Researcher: The target is a sensory transduction regulator from Actinomycetes, possibly just one domain of it: MSDPTSLPNFPPPADEHPLRGRVLDALTDLGLRPDIDADGDVSFTIGEPAQQLFIRCQDGDFPIMRVFGQWMVGDQVPDDHELRLQRCNDFSLQLNLVKVGLVATETGENLVVSGDHIVPVGVEVGPLFQVTVNIIMEVVRMWHTSFLPPEEQERLAREAGQVPPTDPAPPQDGYEPRHRPSDEI

The starting design is a 66-residue minibinder: SYEQYDNWLPAEIIVDFYIKNGLAKTPEEAIEAFGELLMGPDAKDTKLYKLYKRNMVRRAKKRGLI

Here is the predicted structure of the unmutated complex.
């Protein structure tokens, strides 16, 4: 005897997370392996070494795709919280499509970079995602390398031109003013 | 080391995106267009743009794009 009190339990045919569904489809089509984490964000990895990134999807009249990640601050970046914050502010003010900041951790602080877009129905997610990921990763690189002494930055430029290196014993600290924006980043 | 960041995302990925989609004709043009997207068309004399350009050109040369 079948159970007549059992009703079908389906969600509505429209997904409760339509933007997240579009994002999952786009990442899968790009050959990535996206997953949904405990916060409901899409997680994925890119690059070598593998870098984990996240996408927070906010549905509504103006659907928002926020691509973001966190990075441990590199050990060659000065241990100077105010300088780091000023650099984040300078980057956020000068760069399009991206936010740059610091978050506290148990062991110090992490760099946060986020790229946000309104993604109306009918706009292709894939191209926006690809540009956004490239923006984020370039900004992380620029933020870290912006702390290098000028002679180390010149050495890296010469290596790209195949110039024999000079001895790279850079000064230990103190090239940039800690308390003001630098016209050197 | 600082060089660890060179390999996070190969320069050809964004360059190929620009060329494949008709947004640029050459790698050099793609690098300029991506920089203008990120910083605006009037930023070319800024230190931030020069940092971007130096890093991207170095990576592109290592990859044989230019």
């Amino acid at each position: 005897m079948s159970d007549p009190t059992s009703l079908p339990n389906f969600p509505p045919p429209a997904d409760e997370h339509p933007l997240r569904g579009r994002v999952l489809d786009a990442l899968t089509d790009l050959g990535l392996r996206p997953d949904i984490d405990a916060d409901g964000d899409v997680s994925f990895t890119i690059g070598e070494p593998a870098q984990q990134l996240f996408i927070r999807c906010q549905d509504g009249d103006f659907p928002i795709m926020r691509v973001f990640g966190q990075w441990m601050v590199g050990d060659q970046v000065p241990d100077d919280h105010e300088l780091r914050l000023q650099r984040c502010n300078d980057f956020s003010l000068q760069l399009n499509l991206v936010k740059v900041g610091l978050v506290a951790t148990e062991t110090g602080e992490n760099l946060v970079v986020s790229g946000d877009h309104i993604v109306p129905v009918g706009v292709e997610v894939g191209p926006l995602f690809q540009v956004t990921v490239n923006i984020i990763m370039e900004v992380v690189r620029m933020w870290h390398t912006s702390f290098l002494p000028p002679e180390e930055q010149e050495r890296l430029a010469r290596e790209a031109g195949q110039v024999p290196p000079t001895d790279p014993a850079p000064p230990q600290d103190g090239y940039e003013p800690r308390h003001r924006p630098s016209d050197e980043i | 080391s600082y060089e660890q960041y060179d390999n996070w995302l190969p320069a050809e990925i964004i360059v190929d995106f620009y060329i494949k989609n008709g947004l640029a004709k050459t790698p050099e043009e793609a690098i300029e267009a991506f920089g203008e997207l990120l910083m605006g068309p009037d930023a070319k004399d800024t230190k931030l743009y020069k940092l971007y350009k130096r890093n991207m050109v170095r990576r592109a040369k290592k990859r044989g794009l230019i």

Where does it sit?

Modeller: Mainly along the target helix running from Pro127 to Thr145, which mixes nonpolar side chains with the charged Glu138 and Arg141. The binder also reaches the target's Trp71, the patch from Phe91 to Leu97, and the helix carrying Ala157 and Ala160. Every structure and binding outcome here is computed, not measured.

Researcher: The binder's Glu36 grazes target Asn96, and its Asn55, in helix 4, hydrogen-bonds to target Thr145. If E36Q/N55V were the only difference, would binding stay the same?

Modeller: No, it is predicted to fall sharply, and the mutant has no reliable pose. Valine cannot make that hydrogen bond and suits helices poorly, but the lost charge at 36 could also matter. The starting design stays.

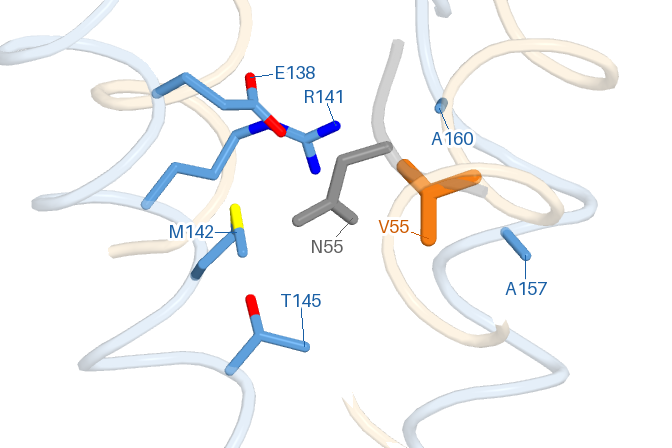
N55V near target Arg141, Met142 and Thr145, with the old side chain gray, the new one orange and target residues blue. The close-ups each come from a single predicted structure, whose polar contacts are dashed; some don't hold up in repeat predictions, and the text doesn't count them.

Researcher: Trp8, in binder helix 1, rests against the target's Pro49, Trp71, Met137 and Val140. Would ordering W8L give me a better binder?

Modeller: Yes, a better one by prediction, and W8L is carried forward. Leucine keeps Met137 and Val140 and trades the other two for target Gln51, while binder Phe34 gains contact with target Glu138. A smaller nonpolar side chain probably sits more comfortably here.

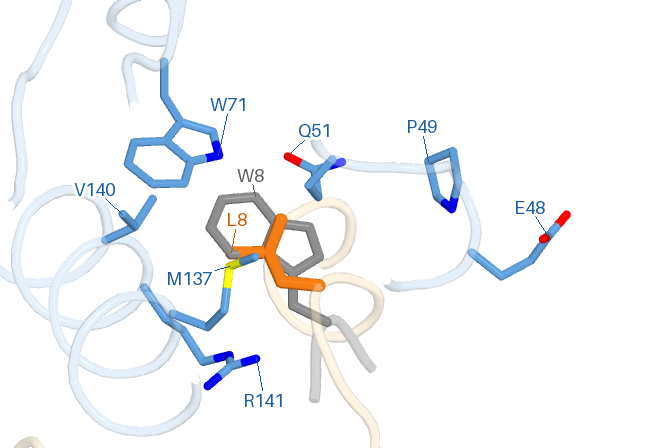
W8L with target Pro49, Gln51, Trp71, Met137 and Val140.

Researcher: The binder's loop residue Leu9 touches target Ile46, Asn134 and Met137. Its Leu37, in helix 3, meets target Leu97 and makes a backbone hydrogen bond with Asn96. Is the binder improved by L9F/L37M?

Modeller: It appears not; predicted binding is far worse, with no trustworthy pose. A rigid ring may crowd position 9, or flexible methionine may pack less well at 37. The two cannot be separated, and neither is kept.

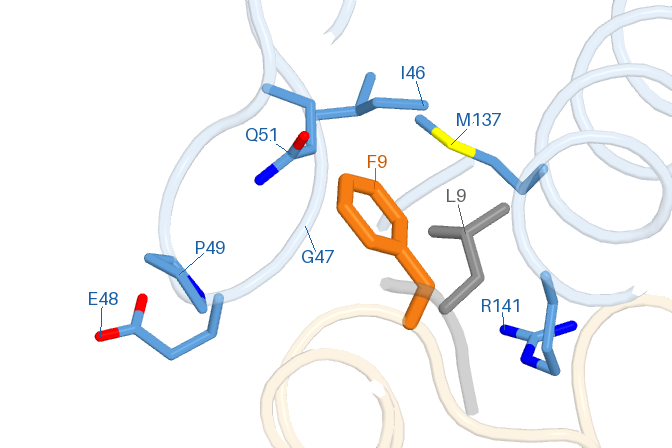
L9F, laid onto the earlier design's pose, near target Ile46, Pro49 and Met137.

Researcher: Gln4, in binder helix 1, has no steady contact with the target. Does Q4E tend to improve or spoil binding?

Modeller: It spoils it badly in the prediction, leaving no dependable pose, so Gln4 stays. Contacts do not explain this. Added negative charge beside the binder's Glu3 and Asp6, facing an acidic target, is one possibility.

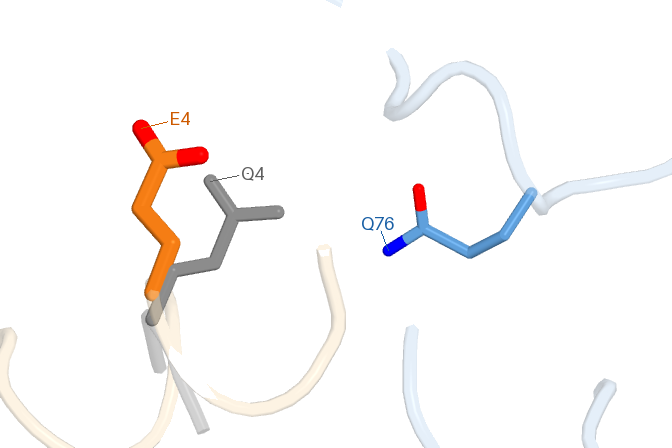
Q4E with target Gln76.

Researcher: Leu48, in binder helix 4, nestles among the target's Phe91, Gln94, Leu95 and Met142. Is L48A expected to increase affinity?

Modeller: No, a decrease is expected, so leucine stays. Alanine makes no lasting contact and the binder shifts. Its Leu51 and Tyr52 both lose target Met142, although its Met39 picks that residue up. Leucine's reach into this largely hydrophobic patch probably anchors the helix.

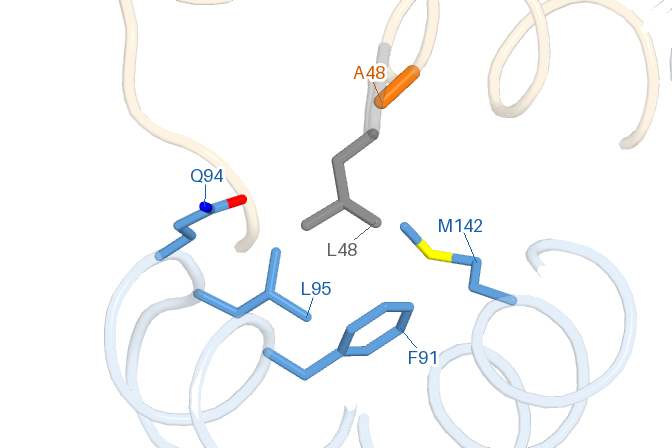
L48A with target Phe91, Gln94, Leu95 and Met142.

Researcher: Binder Tyr5, in helix 1, lies against target Arg141 and His144, with a backbone hydrogen bond to the first and another hydrogen bond to the second. Binder Met39, in helix 3, touches target Leu95. Does Y5F/M39F make the association less stable?

Modeller: Yes, the modelled association is less stable, and both are dropped. Phe5 packs against the target's Gly74, Val140 and His144 and keeps the backbone bond, but loses the bond to His144. Phe39 adds target Met142, while binder Leu48 loses it. The binder's Phe34 also leaves target Glu138, and its Asn55 stops bonding to Thr145. Either the missing hydroxyl or crowding at 39 could be responsible.

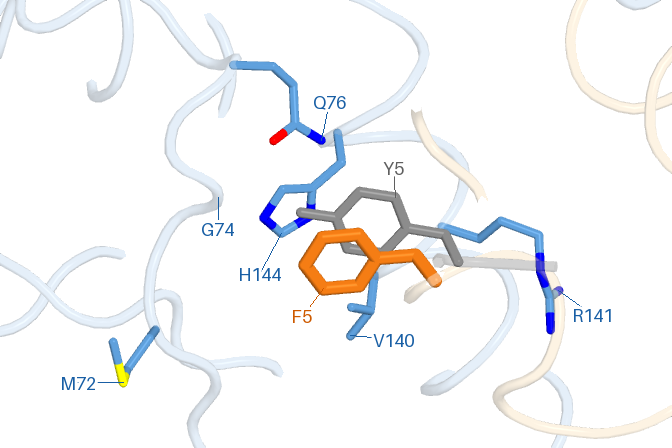
Y5F with target Gly74, Val140, Arg141 and His144.

Researcher: Take that same Tyr5, bonded to target Arg141 and His144. With Y5H alone, would binding be unchanged?

Modeller: No, it is predicted to decrease, so tyrosine stays. The pose is too uncertain to read contacts from. Histidine is shorter and more polar, and may reproduce neither tyrosine's packing nor the reach of its hydroxyl.

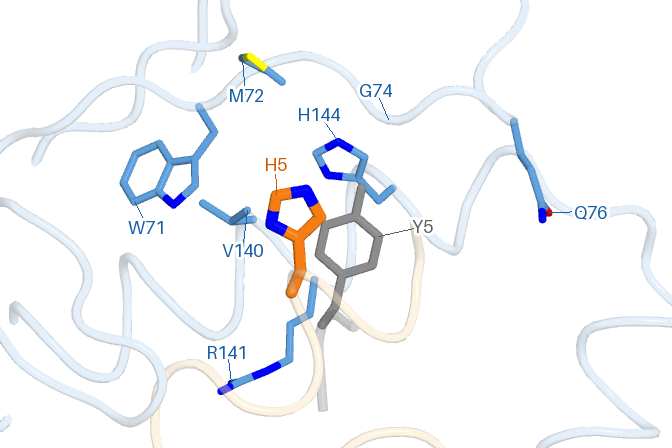
Y5H with target Val140, Arg141 and His144.

Researcher: Glu12, in binder helix 2, only brushes target His179. Leu51, in helix 4, contacts target Met142, Thr145 and Ser146. Would E12D/L51A be a better binder to order?

Modeller: Yes, it is predicted to be better, and both substitutions join W8L. Neither new side chain touches the target steadily, but the pose moves. The binder's Met39 gains target Met142, and its Asn55 hydrogen-bonds to target Arg141. Binder Tyr5 loses its backbone bond, and Leu9 leaves target Ile46 and Met137. Less bulk at 51 may let the binder settle differently, though neither substitution can take the credit alone.

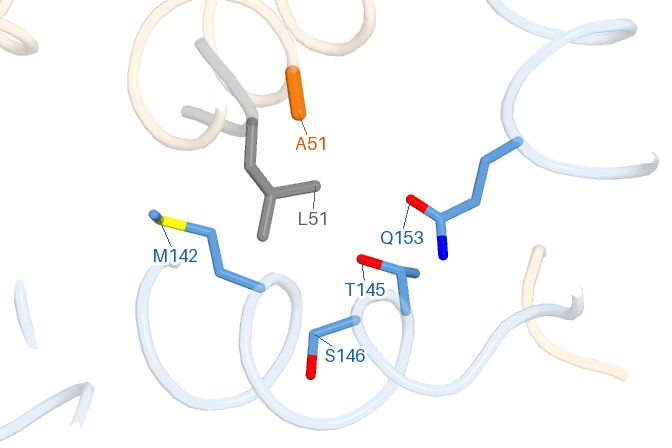
L51A with target Met142, Thr145 and Ser146.

Researcher: In this new background, binder Leu8 contacts target Gln51, Met137 and Val140. Does going back with L8W improve things?

Modeller: It appears not; computed binding worsens greatly, and leucine stays. Tryptophan trades Gln51 for target Trp71 and the pose shifts. The binder's Tyr5 regains its backbone bond and Leu9 regains target Met137, but its Asn55 loses target Arg141. The large ring may force a less favorable seating.

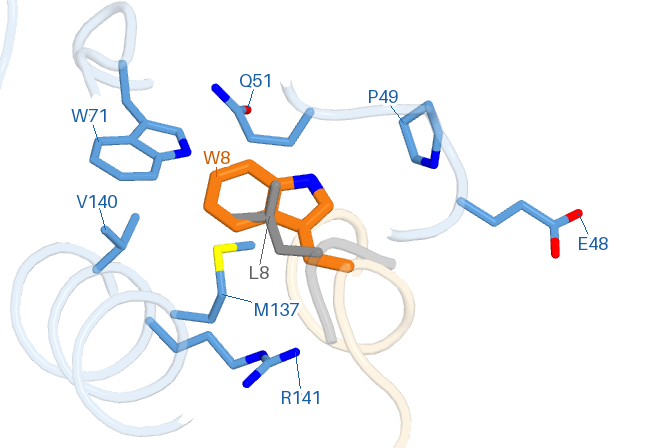
L8W with target Gln51, Trp71, Met137 and Val140.

Researcher: Binder Tyr5 still packs against target Arg141 and His144 and hydrogen-bonds to the latter. Arg63, in binder helix 4, has no regular partner on the target. Does Y5F/R63E tend to help or harm binding?

Modeller: It tends to harm it in the prediction, so neither is kept. Phe5 retains the packing without the hydrogen bond, and Glu63 makes no steady contact. The pose shifts, and binder Leu9 meets target Met137. Every replacement of Tyr5 has come with a loss, which suggests its hydroxyl matters, but the charge reversal may contribute here.

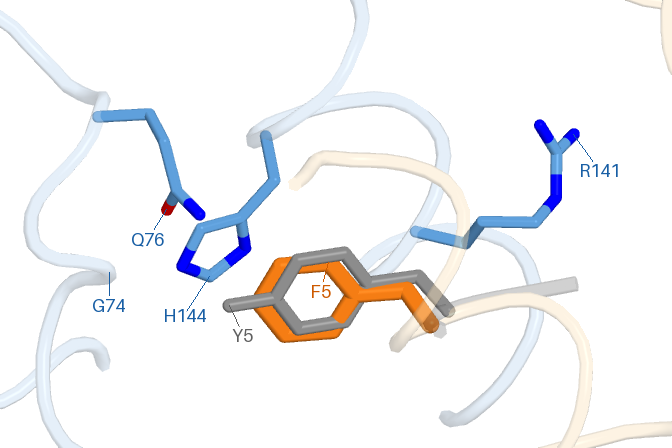
Y5F with target Arg141 and His144.

Researcher: Binder Leu8 sits against target Gln51, Met137 and Val140, while Lys62, in helix 4, makes no consistent contact. Should L8Y/K62Y raise affinity?

Modeller: No, a large decrease is expected, and both are set aside. Tyr8 touches target Trp71 and Met137 and forms a backbone hydrogen bond with Glu48, while Tyr62 reaches target Ala160 and Gly161. But the binder moves: its Tyr5 loses the bond to target His144, and its Arg58 leaves Ala160. This fits an aromatic ring being too bulky at 8, although Tyr62 may share the blame.

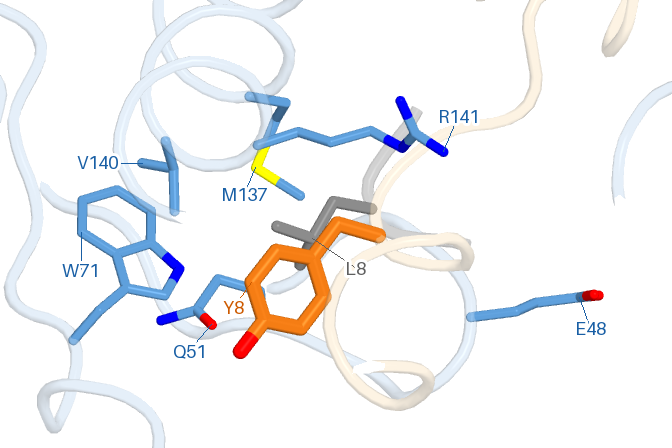
L8Y with target Glu48, Trp71 and Met137.

Researcher: Tyr2, in binder helix 1, contacts the target's Gln76, His144, Thr145 and Leu148 and hydrogen-bonds to the Gln76 backbone. Does Y2S destabilize the complex?

Modeller: Yes, it is predicted to be much less stable, so Tyr2 stays. In a shifted pose, serine touches target Leu148 and Leu156 and hydrogen-bonds to Glu152 and Arg155. Binder Glu3 gains a salt bridge with target Arg155 but comes near the like-charged Glu152 and Glu159. These polar contacts probably cannot replace the broad surface the ring covered.

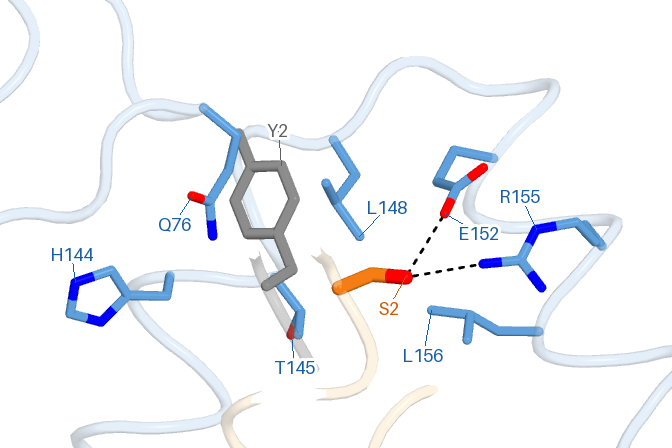
Y2S with target Gln76, His144, Leu148, Glu152 and Arg155.

Researcher: Asn21, in binder helix 2, has no stable contact with the target. If N21R were the only change from the best design so far, would binding remain the same?

Modeller: No, it is predicted to increase, and N21R is carried forward. Arginine hydrogen-bonds to target Gln130, with no other change in contacts. Its length likely spans a gap that asparagine cannot, and positive charge may suit this acidic target.

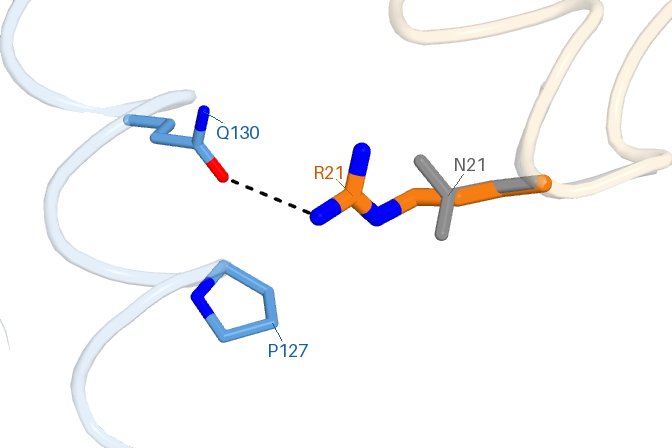
N21R near target Pro127 and Gln130, with the old binder laid onto the new pose.

Researcher: With Arg21 in place, binder Leu8 still meets target Gln51, Met137 and Val140. Would ordering L8W now give me a better binder?

Modeller: No, a far worse one by prediction, so Leu8 remains. Tryptophan touches target Pro49, Gln51, Trp71 and Met137 but loses Val140, and binder Leu9 gains Met137. The contacts alone do not explain so large a drop, but leucine beats tryptophan in every background, which suggests that fit matters more than size.

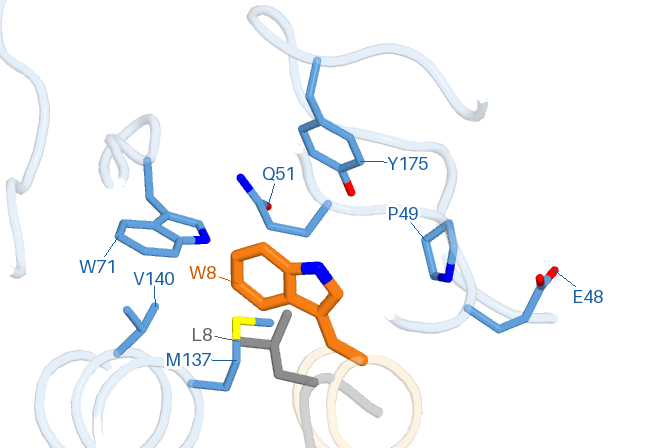
L8W with target Pro49, Gln51, Trp71, Met137 and Val140.

Researcher: Arg58, in binder helix 4, lies against target Ala160. Is the binder improved by R58H?

Modeller: It appears not; modelled binding worsens, and arginine stays. Histidine makes no steady contact, and binder Arg54 also loses target Ala157. Arginine's long side chain probably helps hold these two helices together.

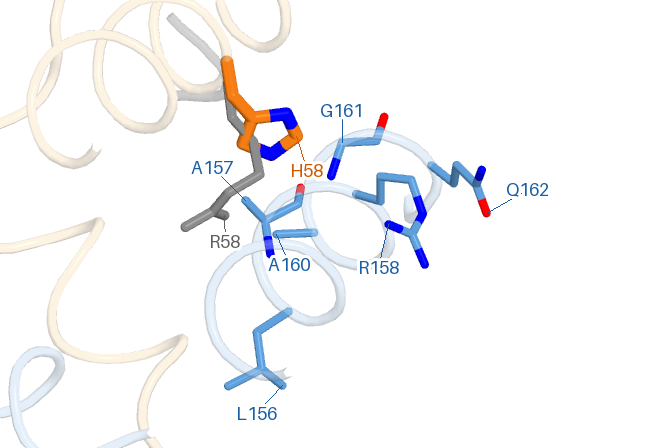
R58H with target Ala157 and Ala160.

Researcher: Which design comes out best overall?

Modeller: The one carrying W8L/E12D/N21R/L51A, predicted to bind far better than the start, with a confidently modelled interface: SYEQYDNLLPADIIVDFYIKRGLAKTPEEAIEAFGELLMGPDAKDTKLYKAYKRNMVRRAKKRGLI

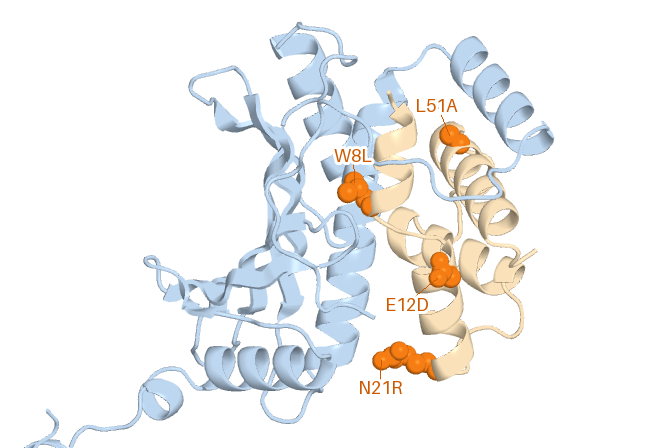
The final complex, with the target pale blue, the binder pale orange and side chains that differ from the start as orange spheres.

Researcher: What does this target want from a binder?

Modeller: The predictions favor tyrosine at binder positions 2 and 5, covering the target's His144 region, with Tyr5 hydrogen-bonding to it. They favor a compact leucine at 8 against target Met137 and Val140, and a leucine at 48 reaching Phe91 and Met142. At the edges, they favor long arginines: 21 for target Gln130 and 58 for Ala160. Alanine at 51 with aspartate at 12 is favored only as a pair.

In the model, binder Phe17, Phe34, Leu38 and Tyr52 also pack along the central target helix, and Arg59 forms a salt bridge with target Glu138, but none of these is varied.

The predictions argue against aromatic bulk at 8, smaller side chains at 2, 5, 48 or 58, and glutamate at 4. Several mutants gain contacts and still fare worse, so a new contact is most promising when it leaves the existing ones intact.